# Editing a nanobody against a Legionellales competence protein

The target was a competence protein from Legionellales, possibly a single domain of it.

Target sequence: MTTRVFTYILFLMSATTSLFAADVPPKINMQPAPPLINLNSASGSSLLHAVKGIGLKRAQAIIHYREHNRAFTSVGDLALVPGIGKKFVQSHWQELQKTFTAEPIKKIT

Starting nanobody, numbered sequentially along the chain: QVQLVESGGGLVQAGGSLRLSCAASGSIASAILAGWYRQAPGKQRELVAAITSSGRLKYADSVKGRFTLSRDNAKNTVYLQMNSLKPEDTAVYYCNVVGPNEYWGQGTQVTVSS

A model of the two together, with the target as the first chain:
């Protein structure tokens, strides 16, 4: 008798906690920083036109670089990518920094 | 305005070593790229070595294993250690720093005699 009463009370407390958990922040509220596109995990479609001047060839160059070299360690590493180069990175630097990140291993954002 | 001052060039026999230095008048810690280019007479300027703000390195195939690029952000200086020098390394070596603007050094002559 006593054990089942404890189980019922714990279940009610769990249900109450679940109601507070049901107030889990909306998906929109899960991130204080804007979602950046990770150069190390982004799909070709995510890269394409993410910044003006990143067309199909440059998007493919980004993917090819990370697959055949070590992962990107910073957005500035784009200056080393054949088909992108330092001039493109310099002239688009502010927009690239606002759009991309270079995080190790895929992150869930 | 960042000024780049190169030093360490000169004449060396084949198999020898030189260390180039490039002192910047301003911070290079956040530069997109910093590194060295070279230009031999009658040839186009070519990349020798570059380093990104995160420390990612790139070398020309012709210098891999012989040249080492390093950076000292506290001194705003980029170094190129050149070992096992060959006559074909003879060129004017230019420091390059890329940030909001692009800066070039005046060039330092490296001559490798056989």
């Amino acid at each position: 008798m006593t054990t089942r009463v404890f189980t019922y009370i714990l279940f009610l407390m769990s249900a109450t906690t679940s109601l507070f958990a049901a107030d889990v922040p909306p998906k929109i509220n899960m991130q204080p920083a804007p979602p950046l596109i990770n150069l190390n995990s982004a799909s070709g479609s995510s890269l394409l036109h993410a910044v003006k001047g990143i067309g199909l060839k440059r998007a493919q160059a980004i993917i090819h670089y990370r697959e055949h070299n070590r992962a990107f360690t910073s957005v500035g590493d784009l200056a080393l990518v054949p088909g992108i180069g330092k001039k493109f990175v310099q002239s688009h630097w502010q927009e690239l920094q606002k759009t991309f990140t270079a995080e190790p291993i895929k992150k869930i954002t | 305005q960042v000024q780049l001052v190169e030093s360490g060039g000169g004449l060396v026999q084949a198999g020898g070593s030189l260390r180039l230095s490039c002192a910047a008048s301003g911070s290079i810690a956040s530069a997109i790229l910093a590194g060295w280019y070279r230009q031999a007479p009658g040839k186009q300027r070519e990349l020798v070595a570059a380093i990104t703000s995160s420390g990612r390195l790139k070398y020309a195939d012709s210098v891999k294993g012989r040249f080492t690029l390093s950076r000292d952000n506290a001194k705003n200086t980029v170094y190129l250690q050149m070992n096992s020098l060959k006559p074909e390394d003879t060129a004017v070596y230019y420091c390059n720093v890329v940030g909001p603007n692009e800066y070039w050094g005046q060039g330092t002559q490296v001559t490798v005699s056989s």

Every structure and binding outcome described here was computed, not measured.

## Round 1: P100T

The binder's P100, in CDR3, formed a backbone hydrogen bond with the target's Q90. Replacing it with threonine was predicted to weaken binding, so the starting design remained the running best.

The variant could not be placed reliably on the target. Proline restricts backbone motion, and losing it may have loosened a loop shape that suited the interface.

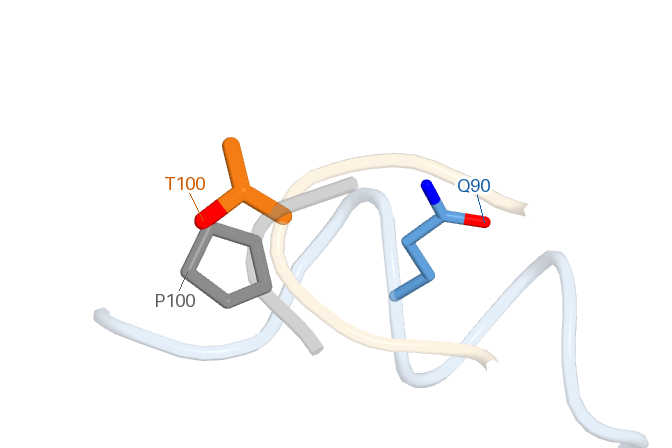
P100T beside the target's Q90, with the old side chain in gray, the new one in orange and the target in blue. Only one of the repeated predictions is pictured each time, with dashes for its possible hydrogen bonds; the text follows the consensus of the predictions, so the two can differ.

## Round 2: P100I

The same proline, with its backbone bond to the target's Q90, was next exchanged for isoleucine. This edit was predicted to impair binding and was dropped.

Again, no dependable arrangement of the complex emerged. Since a polar and a nonpolar replacement both fell short, the cause probably lay in backbone geometry: both lack proline's ring, and both branch close to the main chain.

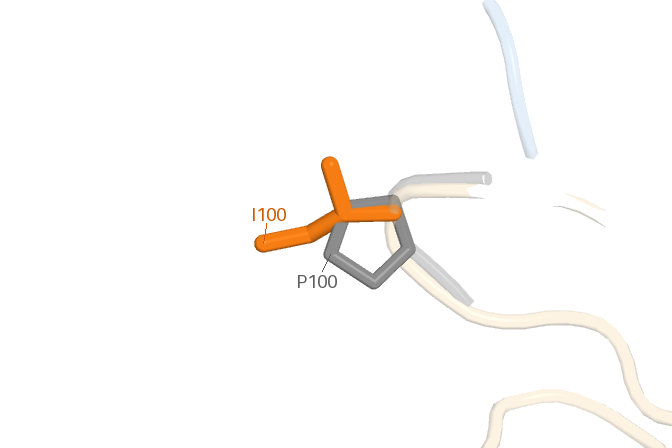
P100I, with no target residue near enough to be drawn.

## Round 3: N101Y

N101 in the binder's CDR3 only grazed the target's Q90. Tyrosine in its place was predicted to leave binding about the same, and the running best did not change.

Y101 made similarly marginal contact. The large aromatic ring apparently found no surface to lie against.

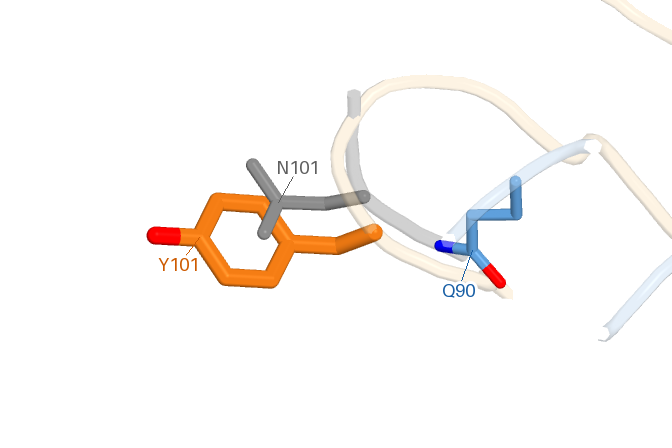
N101Y and the target's Q90.

## Round 4: R56Q

The binder's R56, in CDR2, formed a salt bridge with the target's D77 and hydrogen bonds to its Y65 and the backbone of R70 and A71. It also rested against the target's R70, D77 and L80, which put its positive charge near that of R70. Changing it to glutamine was predicted to strengthen binding, and the variant became the running best.

Q56 gave up the salt bridge and the L80 contact but hydrogen-bonded to the target's Y65, D77 and A71 backbone, while still lying against R70 and D77. The binder's L57 gained a backbone hydrogen bond to the target's R70. A neutral amide probably relieved repulsion between the arginines while preserving much of the polar network. A salt bridge has to be weighed against the other charges around it.

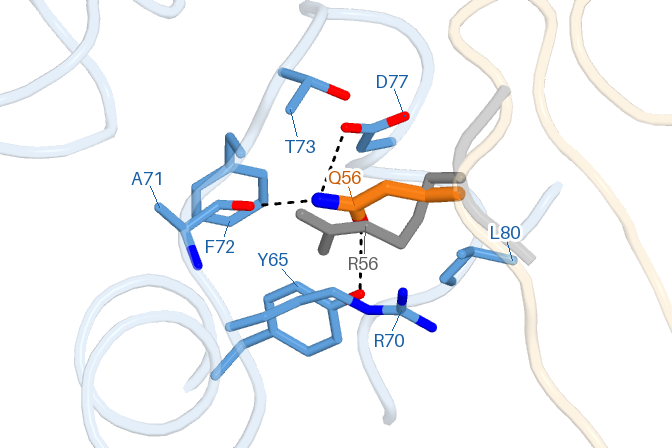
R56Q among the target's Y65, R70, A71, F72, T73, D77 and L80.

## Round 5: I32F

In CDR1, the binder's I32 lay against the target's V89, Q90 and W93. Phenylalanine here was predicted to boost binding greatly, and the edit joined R56Q in the running best.

F32 retained those contacts and also reached the target's A79 and K86. The larger, flat ring likely filled this mostly nonpolar patch more completely. That seems to have outweighed the loss of a backbone hydrogen bond between the binder's G99 and the target's Q90.

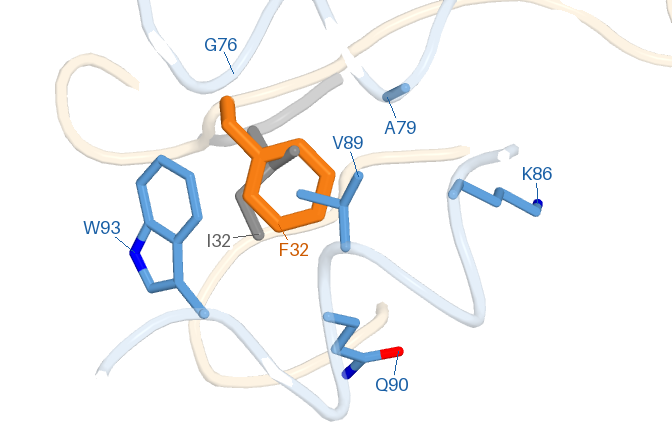
I32F with the target's G76, A79, K86, V89, Q90 and W93.

## Round 6: N101S

The binder's N101, still just brushing the target's Q90, was shortened to serine. Predicted binding was essentially unchanged, so asparagine stayed.

S101 also scarcely met the target. With both a larger and a smaller residue tolerated, this side chain appeared to contribute little.

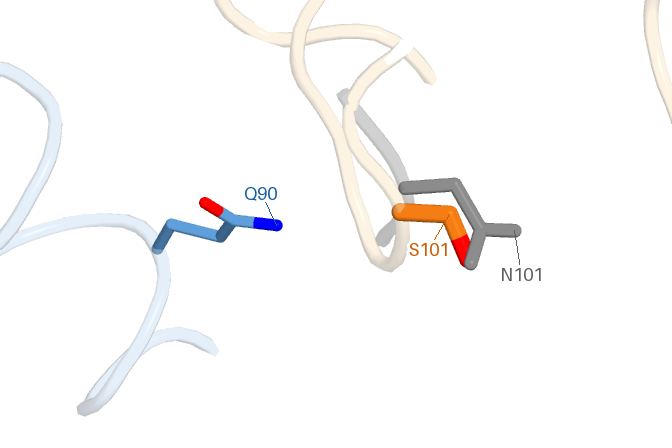
N101S and the target's Q90.

## Round 7: V98N

V98 in the binder's CDR3 sat against the target's Q90. The swap to asparagine was predicted to destabilize the complex and was not kept.

N98 made only glancing contact with the target's K86 and Q90, although the binder's G99 regained its backbone hydrogen bond to Q90. Valine's compact nonpolar surface probably supplied packing that the amide could not, and the restored bond did not make up for it.

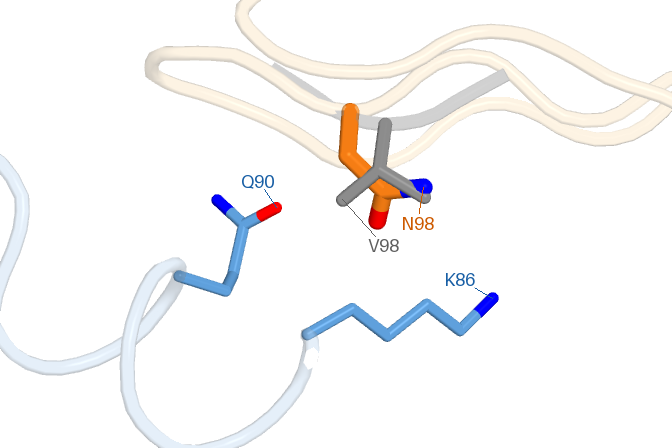
V98N near the target's K86 and Q90.

## Round 8: L33E

The binder's L33, in CDR1, contacted the target's A79 and K86 in the running best. Glutamate at this position was predicted to diminish binding sharply, and leucine was retained.

The prediction gave no trustworthy placement from which to read new contacts. An acid near a lysine can look attractive, but the target's K86 already paired with the binder's E102. The edit likely traded useful nonpolar packing for a charge that was costly to remove from water.

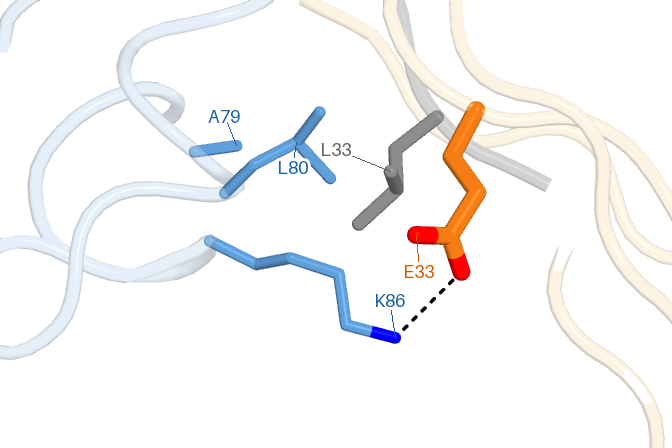
L33E with the target's A79, L80 and K86.

## Round 9: S54G

S54 in the binder's CDR2 hydrogen-bonded to the target's T73, S74 and D77 and leaned on T73. Removing its side chain was predicted to have little effect on binding, so the running best kept serine.

G54 bonded to the target's T73 and S74 through its backbone, and the binder's T52 gained contact with the target's G76. These interactions may have offset the lost bond to D77.

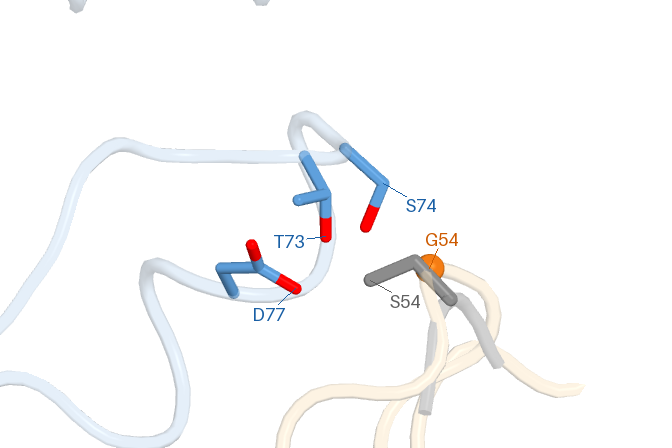
S54G beside the target's T73, S74 and D77.

## Round 10: F32E

The binder's F32, which spanned the target's A79, K86, V89, Q90 and W93, was changed to glutamate. The edit was predicted to weaken binding severely and was discarded.

No reliable binding arrangement was found. A carboxylate prefers water and offers little to valine or tryptophan, so the edit probably removed a central hydrophobic anchor.

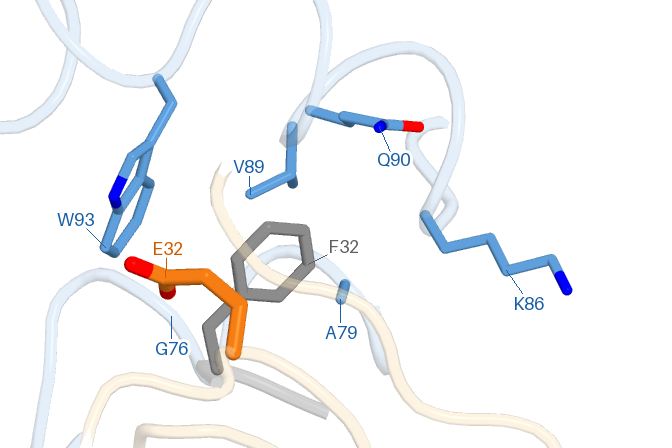
F32E laid onto the earlier design's pose, with the target's G76, A79, K86, V89, Q90 and W93.

## Round 11: A29S

A29 in the binder's CDR1 had no lasting contact with the target. With serine there, predicted binding held steady, and the edit was not carried forward.

S29 did not engage the target consistently either, so its hydroxyl presumably had no partner there. Belonging to a CDR does not by itself put a residue in the interface.

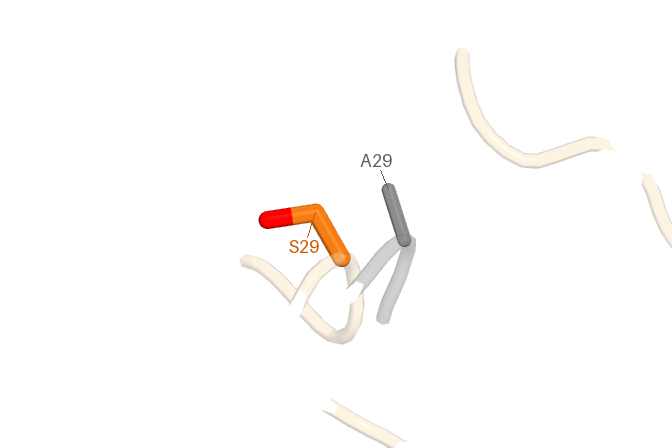
A29S, with no target residue close enough to be shown.

## Round 12: S54D

Aspartate replaced the binder's S54, the hydrogen-bond partner of the target's T73, S74 and D77. This was predicted to destabilize the complex greatly, leaving the running best as it was.

The variant's position on the target was too uncertain to assign contacts. A plausible cause was repulsion from the target's negatively charged D77, perhaps compounded by the added bulk.

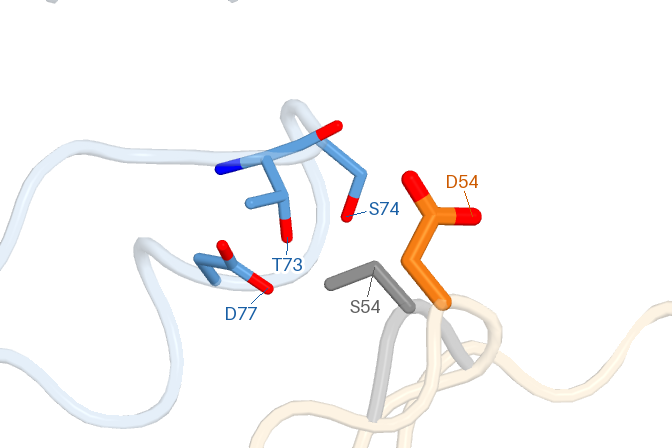
S54D with the target's T73, S74 and D77.

## Round 13: F32Y

Tyrosine added a hydroxyl to the binder's F32, whose ring touched the target's A79, K86, V89, Q90 and W93. The change was predicted to impair binding heavily, and phenylalanine stayed.

Y32 still met the target's V89 and W93, picked up G76 and hydrogen-bonded to the backbone of Q90, but it lost A79 and K86. Accommodating the hydroxyl may have shifted the ring out of its best fit, at a cost the new bond could not repay.

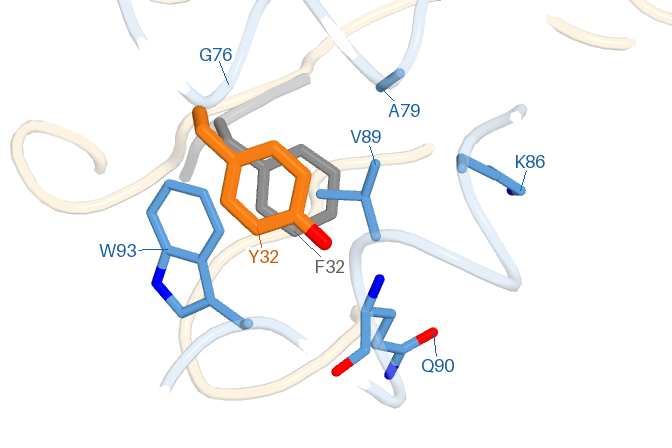
F32Y among the target's G76, A79, K86, V89, Q90 and W93.

## Round 14: A50K

The binder's A50, in CDR2, hardly reached the target's L80. Lengthening it to lysine was predicted to diminish binding, so the edit was set aside.

K50 did lie against the target's L80, but the binder's K58 lost its own contact with that residue. The edit seems to have merely exchanged one lysine for another there, while bringing extra charge near a nonpolar side chain.

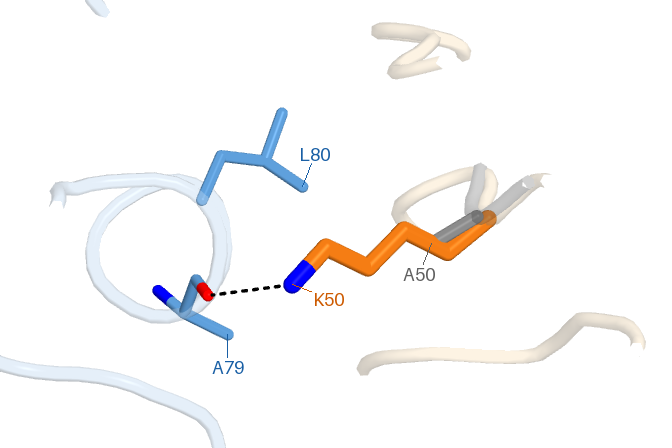
A50K near the target's A79 and L80.

## Round 15: S54N

The binder's S54, bonded to the target's T73, S74 and D77, was changed to asparagine. The substitution was predicted to weaken binding by a large margin and was rejected.

N54 pressed against the target's T73 and S74 and bonded to the T73 backbone, but the bonds to S74 and D77 were gone. Asparagine is neutral, so charge alone could not explain the results at this position. Size fitted them better: glycine and serine apparently had room, whereas aspartate and asparagine did not.

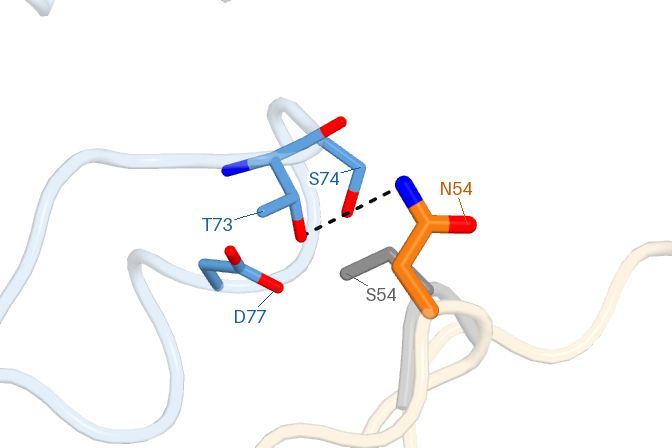
S54N alongside the target's T73, S74 and D77.

## Round 16: G99Q

G99 in the binder's CDR3 lightly touched the target's Q90. Glutamine here was predicted to impair binding, and the running best kept glycine.

Q99 formed no persistent contact with the target, while the binder's V98 gained one with the target's K86. These contacts did not explain the result. The loop may have needed backbone angles that glycine adopts most easily.

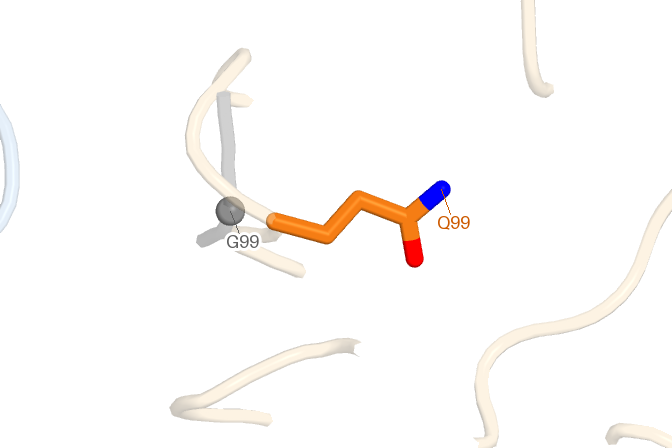
G99Q, with no target residue near enough to appear.

## The final design and what the target favors

The overall best design carried I32F/R56Q, which together were predicted to improve binding greatly over the start.

Final sequence: QVQLVESGGGLVQAGGSLRLSCAASGSIASAFLAGWYRQAPGKQRELVAAITSSGQLKYADSVKGRFTLSRDNAKNTVYLQMNSLKPEDTAVYYCNVVGPNEYWGQGTQVTVSS

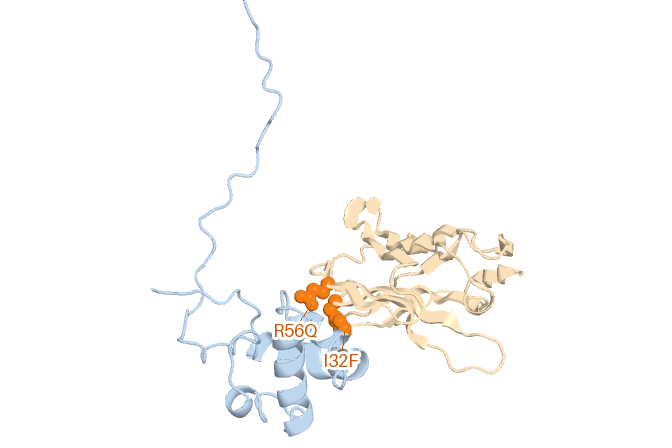
The whole final complex, with the target in pale blue, the binder in pale orange and the side chains that differ from the start as orange spheres.

The predictions favored a nonpolar anchor in CDR1, with the binder's F32 covering the target's A79, K86, V89, Q90 and W93, and L33 next to it. In CDR2 they favored neutral polar side chains around the target's D77: the binder's T52, serine at position 54 (with glycine tolerated), and glutamine over arginine at position 56, near the target's R70.

The modelled interface also included the binder's V98 against the target's Q90, where valine did better than asparagine, and K58 against the target's L80. The binder's Y37, N96 and E102 held the target's K86 through hydrogen bonds and a salt bridge, although they, like T52 and K58, were never edited.

On the binder, the predictions argued against an acid at position 32 or 33, a hydroxyl on the ring at 32, side chains larger than serine at 54, lysine at 50, and replacing G99 or P100, which probably shaped CDR3.